The binder covers a surface of strands, loops and neighbouring helices on its target, a bacterial glutamine amidotransferase domain-containing protein. One binder strand lies between two target strands, hydrogen-bonding to the backbone of each, while two binder helices rest on the hydrophobic and charged side chains nearby.

Target sequence: MAAQEVLCFARSLPCTSSNIEVFDLLSGAPSTLALKRTDVVLIGGSGEHSVVRGGPWLSRALDTMTELYAKSRPTFASCWGFQAMAQALGGTVVTDRDRAEVGTAWVELTHDGEADPVFGPLGKRFRVPIGHEDVVTQIPKSARLLASSDLVENQAFVFLDKPIYATQFHPELNRADLVARLTKYTEYLPLTGHKSIKEFEDSTPETPESESILPRFLKEVLGD

Starting binder, 64 residues: MPFTPEEERRNARLRARFRELLRANGIDVPPEGERYEGKINIFVIYDDGDVEDWARLFIRLLRR

Backbone model:
């Protein structure tokens, strides 16, 4: 019931393609005016750029995260965005290939995750699409941890009293998207534990709980 | 702080790719630059190369 109601809301979302602005944060910083006229910010991931390695783009990206936090702008940050948000607000990000996760992983809600209006309805434990070699080893002190996997403690957080969520995993992907992504980046296939794309595809589950996260977030921050 | 001309061109290319993907999938895409009052404005920020993933998400959200 709750999942169906969230899907109905998402289909009624009062947003068209002309209301969606996209921006490559690596090539510059969005203006304060652009952010001010925005109701929700979604921040994606990267396969080629690392918060840990850095570069000339990094300070501008982190300044944008700090502005979103300071202004309490509704924000959902996925994968790279999770790491950038953590780094910008006092967390710690490292490369740790022994804790790399590619494919899907089980995540379990913390006590704070069970109480959270976006995460609580998902159930205690569910599968998520995932792909990373860098990990957040310490979330910001201003954040509450919402979910963990067995291999990586910090999988999701929300900032205290702010509509700003972040996940290491990819709630923006469904099963077909995940398979397509691995087909494009076949060098990551060994990290899944499978020898072929077909083997990976055959073993990869649907991830309906994960897929409901972004619609639930949008309902929570845009409702009322 | 205004974008440099290069940053503006890069962002214009990404908007065009995003809109083209939506249009190719049957989403009505009005001319760039038109404002719609009473609509929720969403700002998608990513690094280079992820526009397709976010386009597919919005295809699912807007089409259904």
């Amino acid at each position: 019931m709750a999942a169906q109601e969230v899907l109905c809301f998402a289909r009624s979302l009062p947003c068209t393609s002309s209301n969606i602005e996209v921006f490559d944060l690596l090539s510059g910083a969005p203006s304060t005016l652009a952010l001010k006229r925005t109701d929700v910010v979604l921040i994606g991931g990267s396969g080629e750029h690392s918060v840990v390695r850095g570069g000339p783009w990094l300070s501008r990206a982190l300044d944008t995260m700090t502005e979103l936090y300071a202004k309490s702008r509704p924000t959902f940050a996925s994968c790279w965005g999770f790491q950038a948000m953590a780094q910008a607000l006092g967390g710690t990000v490292v490369t740790d290939r022994d804790r790399a996760e590619v494919g899907t992983a089980w995540v379990e809600l913390t006590h704070d995750g069970e109480a959270d209006p976006v995460f609580g309805p998902l159930g205690k434990r569910f599968r998520v699409p995932i792909g990373h070699e860098d990990v957040v080893t310490q979330i910001p002190k201003s954040a509450r941890l919402l979910a963990s996997s067995d291999l990586v403690e910090n999988q999701a957080f929300v900032f205290l009293d702010k509509p700003i969520y972040a996940t290491q995993f990819h709630p923006e992907l469904n099963r077909a998207d995940l398979v397509a992504r691995l087909t494009k980046y076949t060098e990551y296939l060994p990290l899944t534990g499978h020898k072929s794309i077909k083997e990976f595809e055959d073993s990869t589950p649907e991830t309906p709980e994960s897929e409901s996260i972004l619609p639930r977030f949008l309902k929570e921050v845009l409702g009322d | 702080m205004p974008f440099t001309p290069e940053e503006e061109r890069r962002n214009a290319r990404l908007r065009a790719r995003f809109r083209e993907l939506l249009r190719a999938n049957g989403i009505d895409v009005p001319p760039e630059g038109e404002r719609y009052e009473g609509k929720i404005n969403i700002f998608v920020i990513y690094d280079d190369g992820d526009v397709e993933d976010w386009a597919r998400l919005f295809i699912r959200l807007l089409r259904r």

All structures and binding outcomes here are computer predictions, not measurements. Every mutation is in the binder, and each mutant is made from and compared with the working design, the best so far.

## Ile40Pro

Ile40, just before the binder's strand, touches target Pro14, Asp39 and Leu222 and shares a backbone hydrogen bond with Pro14. With Ile40Pro, is binding tightened or loosened?

Tightened, by the look of the prediction. Proline gives up the hydrogen bond but keeps all three neighbours and adds target Cys15. Its ring may hold the loop in a shape that suits the site. This mutant becomes the working design.

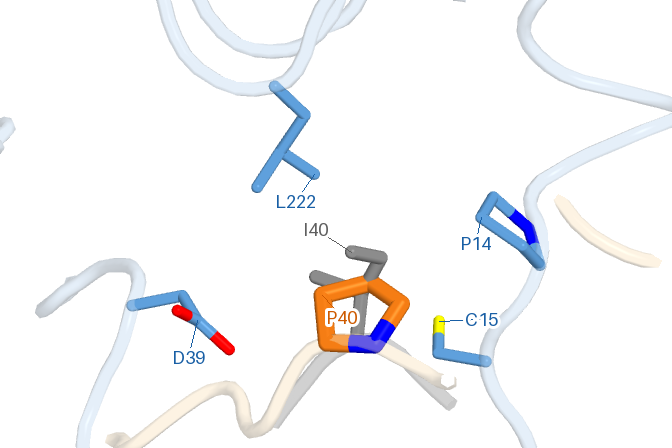
Ile40Pro, with the old side chain in gray, the new in orange, and target Pro14, Cys15, Asp39 and Leu222 in blue. Here and below, any dashes link polar atoms that lie close in one sampled model; the description keeps to bonds found in a majority of the models.

## Pro40Tyr and Leu62Met

Pro40 sits among those four target residues, while Leu62, in the binder's second helix, only grazes target Cys15. What do Pro40Tyr and Leu62Met do for binding?

They are predicted to impair it. Tyr40 hydrogen-bonds to the backbone of target Leu222 but leaves Cys15 and Asp39, and Met62 reaches target Thr16 and Ile20. Losing proline's rigidity could be the cost, though the two effects cannot be separated.

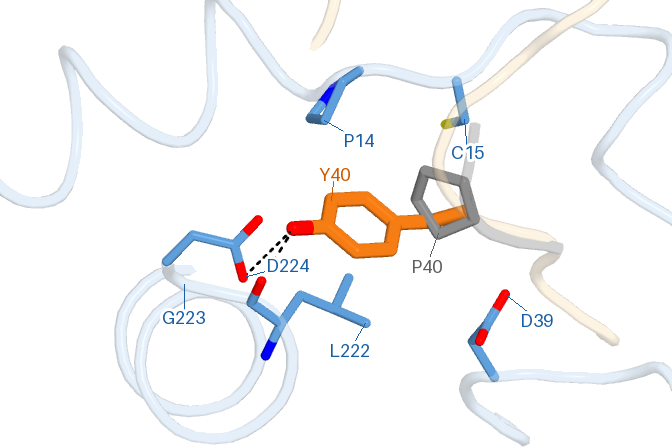
Pro40Tyr beside target Pro14, Cys15, Asp39 and Leu222.

## Val29Trp

Val29, in the binder's long loop, just brushes target Ser17. Does Val29Trp leave binding unchanged?

No, predicted binding falls sharply. The binder cannot be placed reliably on the target, so there are no new contacts to interpret. Perhaps the loop cannot house so large a ring without rearranging.

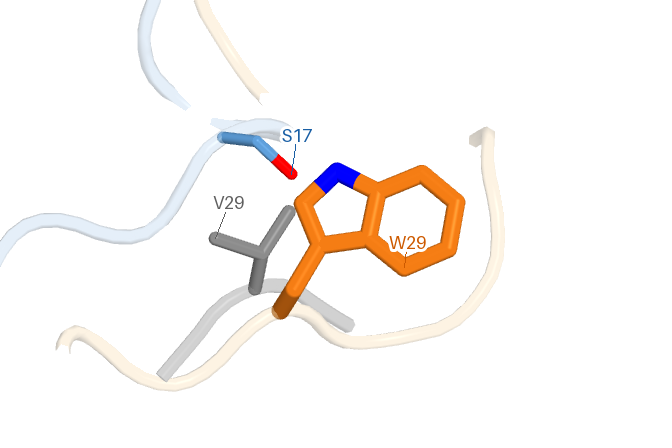
Val29Trp near target Ser17.

## Lys39Tyr and Phe43Thr

Loop residue Lys39 touches target Pro14, and strand residue Phe43 lies against target Glu21, Phe23, Pro30, Leu35 and Thr38. Do Lys39Tyr and Phe43Thr disrupt association with the target?

No, modelled association is promoted. Tyr39 spreads over target Pro14, Cys15 and Thr16, while Thr43 covers less surface but hydrogen-bonds to target Thr38 and preserves the strand pairing. Either the broader loop packing or the new polar contact could explain the gain. Both mutations join the working design.

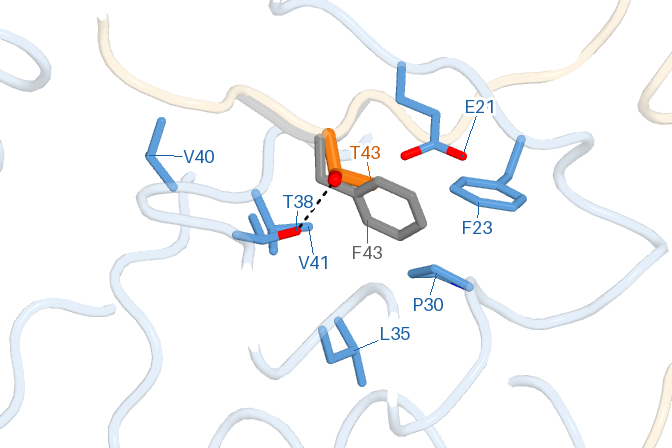
Phe43Thr among target Glu21, Phe23, Pro30, Leu35 and Thr38.

## Tyr46Phe

Tyr46 ends the binder's strand, touching target Val22 and pairing with the backbone of target Phe23 and Leu25. Is Tyr46Phe an improvement or a regression?

A large improvement in predicted binding. Phe46 has the same partners, so its contacts do not explain the result, although elsewhere binder Phe3 gains target Ser31. Possibly the hydroxyl is costly to bury without a hydrogen-bond partner. Phe46 is carried forward.

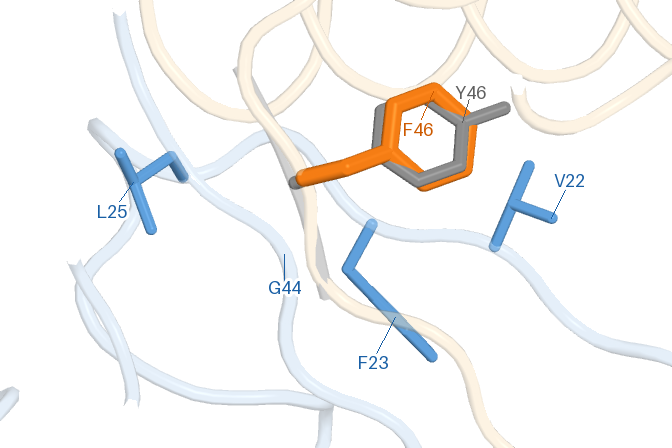
Tyr46Phe with target Val22, Phe23, Leu25 and Gly44.

## Pro2Glu and Leu14Ile

Pro2, at the binder's tip, scarcely reaches target Arg60, and Leu14, in the first helix, rests on target Val22, Phe23 and Asp24. With Pro2Glu and Leu14Ile, is binding tightened or loosened?

Seemingly neither, as computed. Glu2 forms no salt bridge with that arginine, and Ile14 keeps target Val22 and Asp24 while losing Phe23. A peripheral change and a similar hydrophobic side chain probably disturb little. Neither is kept.

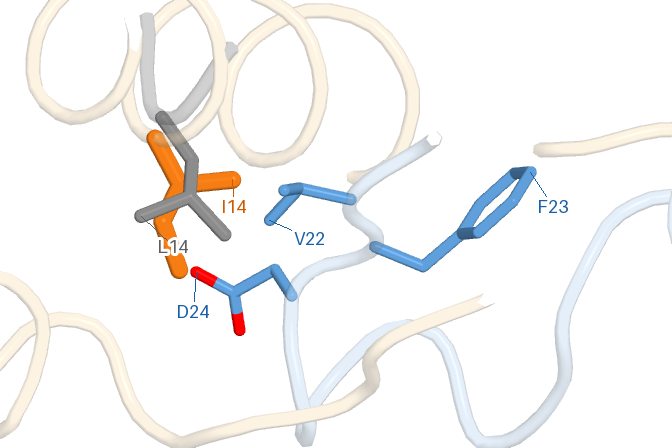
Leu14Ile against target Val22, Phe23 and Asp24.

## Asp53Ala and Phe58Tyr

In the second helix, Asp53 touches target Leu173 and forms a salt bridge with target Arg181, close to the like-charged Asp177. Phe58 rests on target Ile20 and Leu42. How do Asp53Ala and Phe58Tyr affect binding?

They impair it in the prediction. Ala53 has no lasting contact, and Tyr58 trades target Leu42 for Phe9 and a hydrogen bond to Ser18. The lost salt bridge, the altered packing or both may be responsible.

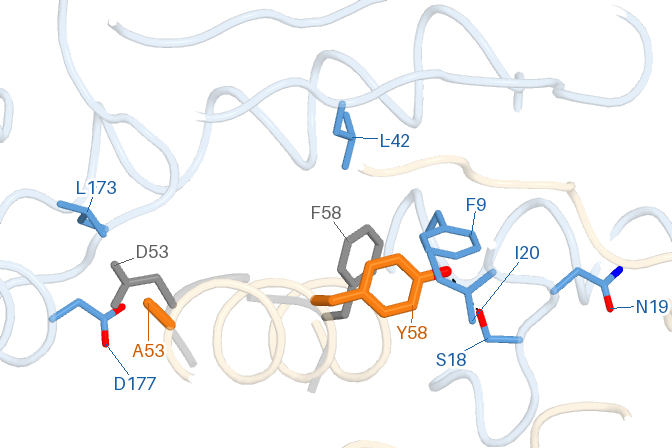
Asp53Ala and Phe58Tyr with target Phe9, Ser18, Ile20, Leu42, Leu173 and Asp177.

## Asp47Asn

Just past the strand, Asp47 touches target Leu25 and hydrogen-bonds to target Ser46, with the target's negative Glu48 nearby. Does Asp47Asn leave binding unchanged?

No, computed binding goes down. Asn47 still touches Ser46 but loses the hydrogen bond and the Leu25 contact. The carboxylate, a stronger hydrogen-bond acceptor than the amide, seems worth more than any relief from repulsion.

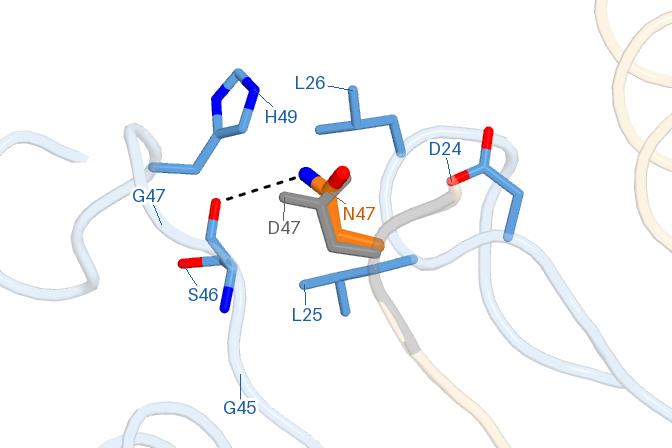
Asp47Asn near target Asp24, Leu25, Ser46 and His49.

## Tyr39Ile and Leu57Glu

Tyr39 covers target Pro14, Cys15 and Thr16, and Leu57, in the second helix, leans on target Glu172. Do Tyr39Ile and Leu57Glu disrupt association?

Yes, the predicted disruption is severe. Ile39 shifts to target Glu5, Ser17, Ser18 and Asn19, while Glu57 lies against target Glu172 and Leu214. Crowding two acids together is plausibly costly, as is removing the ring from the loop, but neither is tested alone.

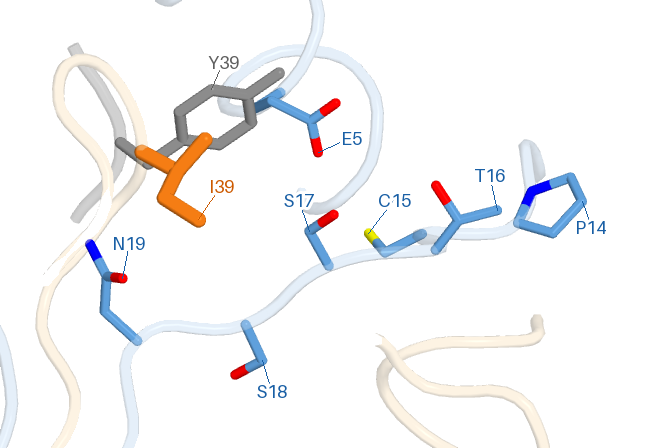
Tyr39Ile with target Glu5 and the loop from Pro14 to Asn19.

## Leu62Val

In the working design, Leu62 now lies along target Cys15, Thr16 and Ser17. For binding, is Leu62Val an improvement or a regression?

A predicted regression. Val62 keeps the first two but no longer reaches Ser17. Valine is shorter and less at home in a helix, and new hydrogen bonds from binder Asp28 to this target loop apparently do not compensate.

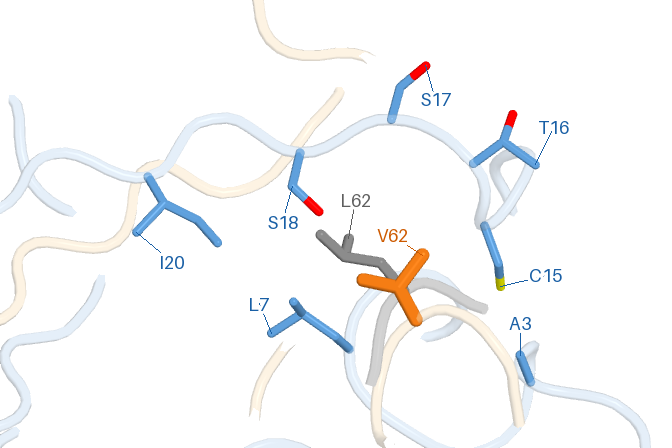
Leu62Val beside target Cys15, Thr16, Ser17 and Ile20.

## Phe58Tyr

Phe58 sits on the hydrophobic target pair Ile20 and Leu42. With Phe58Tyr alone, is binding tightened or loosened?

Loosened, going by the model. Tyr58 again leaves target Leu42, meets Phe9 and hydrogen-bonds to Ser18. Satisfying the hydroxyl may draw the ring off its hydrophobic seat. This mutation could account for the earlier loss alongside Asp53Ala, leaving the value of binder Asp53 unsettled.

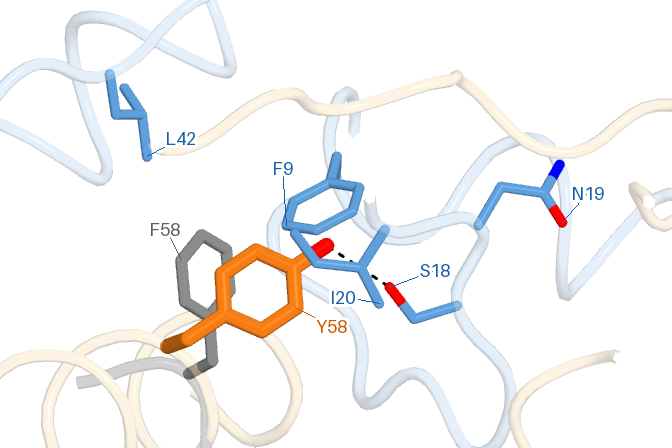
Phe58Tyr among target Phe9, Ser18, Ile20 and Leu42.

## Ile42Trp

Strand residue Ile42 touches target Val40 and Leu42 and pairs with the backbone of target Asn19 and Glu21. What does Ile42Trp do for binding?

It is expected to impair it. Trp42 keeps those partners and adds target Leu13, Cys15, Ile20 and Leu218, but binder Asn41 next door loses a hydrogen bond to target Thr38. Touching more is not always fitting better, and the bulky ring may strain its surroundings.

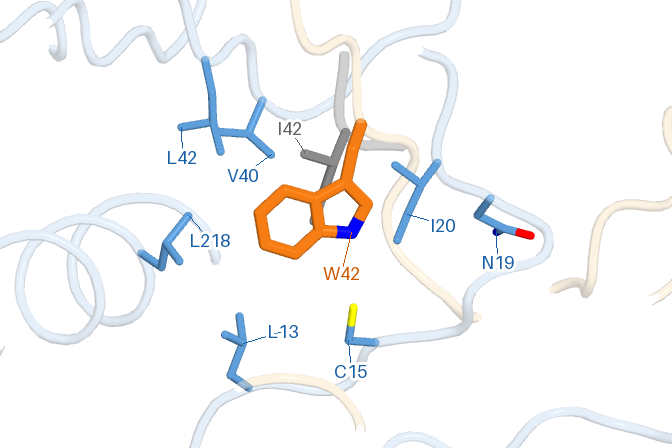
Ile42Trp among target Leu13, Cys15, Ile20, Val40, Leu42 and Leu218.

## Arg10Tyr and Asn41Gln

Arg10, in the first helix, touches target Leu26 and forms a salt bridge with target Asp24. Asn41 opens the strand, hydrogen-bonding to target Asn19 and the stretch from Arg37 to Val40. Do Arg10Tyr and Asn41Gln leave binding unchanged?

No, modelled binding drops. Tyr10 finds no stable partner, and Gln41 keeps target Asn19 and the strand pairing but loses the bonds to Arg37 and Thr38. The missing salt bridge is a reasonable suspect, though either mutation may contribute.

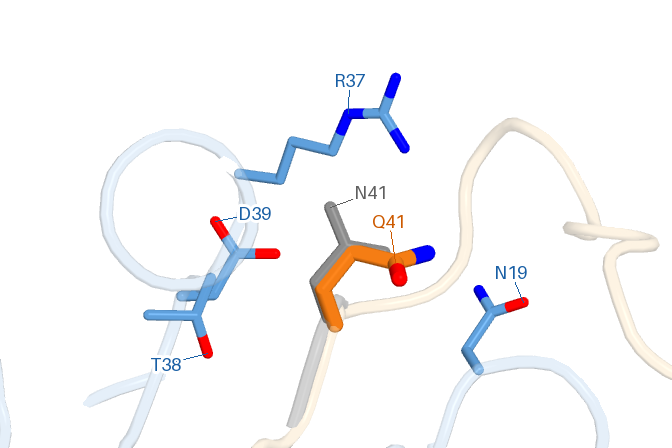
Asn41Gln with target Asn19, Arg37, Thr38 and Asp39.

## Thr43Phe and Arg60Ser

Thr43 touches target Phe23 and Pro30 and hydrogen-bonds to target Thr38. The binder's Arg60, in the second helix, bonds to the backbone of target Glu172 and forms a salt bridge with Asp177. Do Thr43Phe and Arg60Ser disrupt association?

Yes, according to the prediction. Phe43 regains its broad packing without the Thr38 hydrogen bond, and Ser60 makes no consistent contact. Lost polar interactions at either position could explain this, so threonine's own contribution stays open.

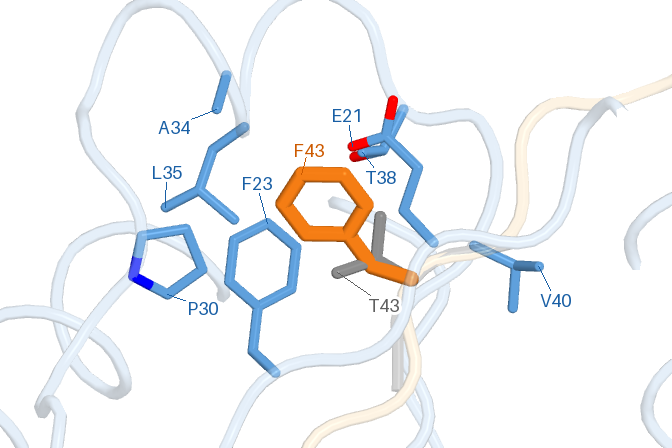
Thr43Phe among target Glu21, Phe23, Pro30, Leu35 and Thr38.

## Phe3Asp and Thr43Trp

Phe3, ahead of the first helix, nestles against target Phe23, Ser27, Pro30 and Ser31, sharing Phe23 and Pro30 with binder Thr43. Is the mutant with Phe3Asp and Thr43Trp an improvement or a regression?

A regression in computed binding. Asp3 leaves that patch for a salt bridge with target Arg60. Trp43 still hydrogen-bonds to target Thr38 and adds Glu21 and Ala34, but also leaves Pro30. Between them, the mutations may give up too much packing on this patch.

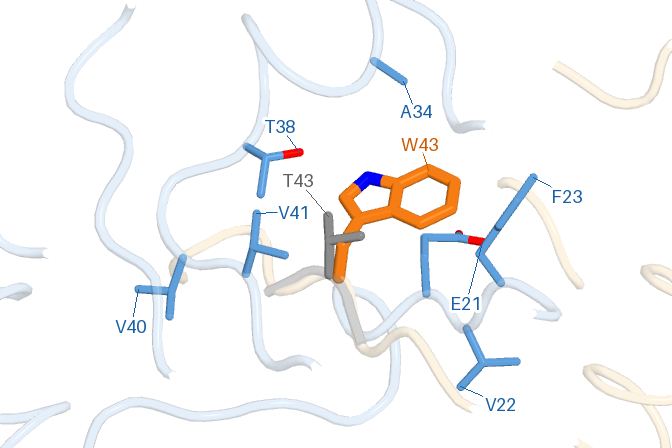
Thr43Trp beside target Glu21, Phe23, Ala34 and Thr38.

## Asn41His

The side chain of Asn41 hydrogen-bonds to target Asn19 and the backbone of target Arg37. With Asn41His, is binding tightened or loosened?

Seemingly neither, in the model. His41 loses both bonds but rests against target Arg37 and Thr38 and keeps its own backbone hydrogen bonds, suggesting that the backbone matters most here. The working design retains Asn41.

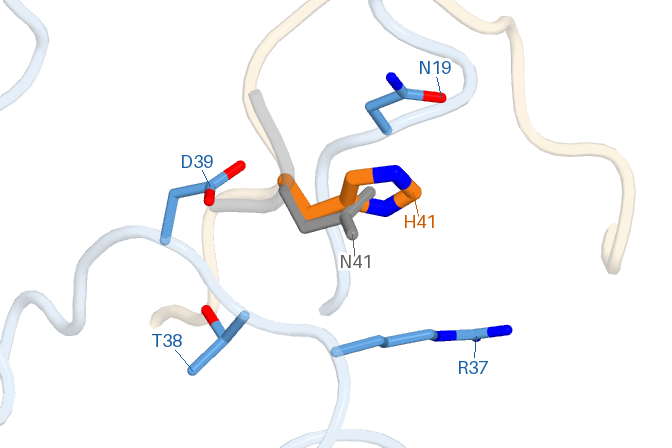
Asn41His with target Asn19, Arg37, Thr38 and Asp39.

## What the target wants

The best design overall carries Lys39Tyr, Ile40Pro, Phe43Thr and Tyr46Phe. Its interface is confidently modelled, and it is predicted to bind far better than the start.

Final binder: MPFTPEEERRNARLRARFRELLRANGIDVPPEGERYEGYPNITVIFDDGDVEDWARLFIRLLRR

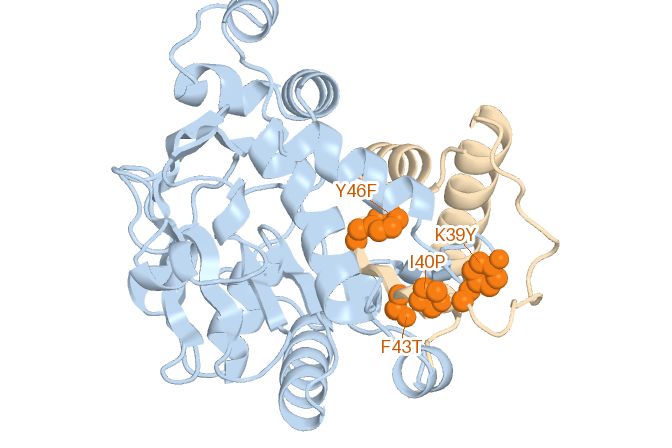
The final complex, with the target in pale blue, the binder in pale orange and the side chains that differ from the start as orange spheres.

The predictions favor a binder built around strand residues 41 to 46, paired on both sides with the target's backbone. They prefer isoleucine to tryptophan at 42 and, strongly, phenylalanine to tyrosine at 46, while 41 accepts asparagine or histidine. Proline suits 40. Tyrosine at 39 and a small, polar threonine at 43 are favored as a pair.

Around the strand, they favor Asp47 bonded to target Ser46, Phe58 on target Ile20 and Leu42, and Leu62 reaching along the target loop from Cys15 to Ser17. Paired mutations suggest, less firmly, keeping the binder's hydrophobic Phe3 and Leu57, and the salt bridges from its Arg10 and Arg60 to target Asp24 and Asp177.

They advise against tryptophan at binder positions 29 and 42, a hydroxyl on the rings at 46 and 58, a neutral amide at 47, the shorter valine at 62 and, probably, an acid facing target Glu172.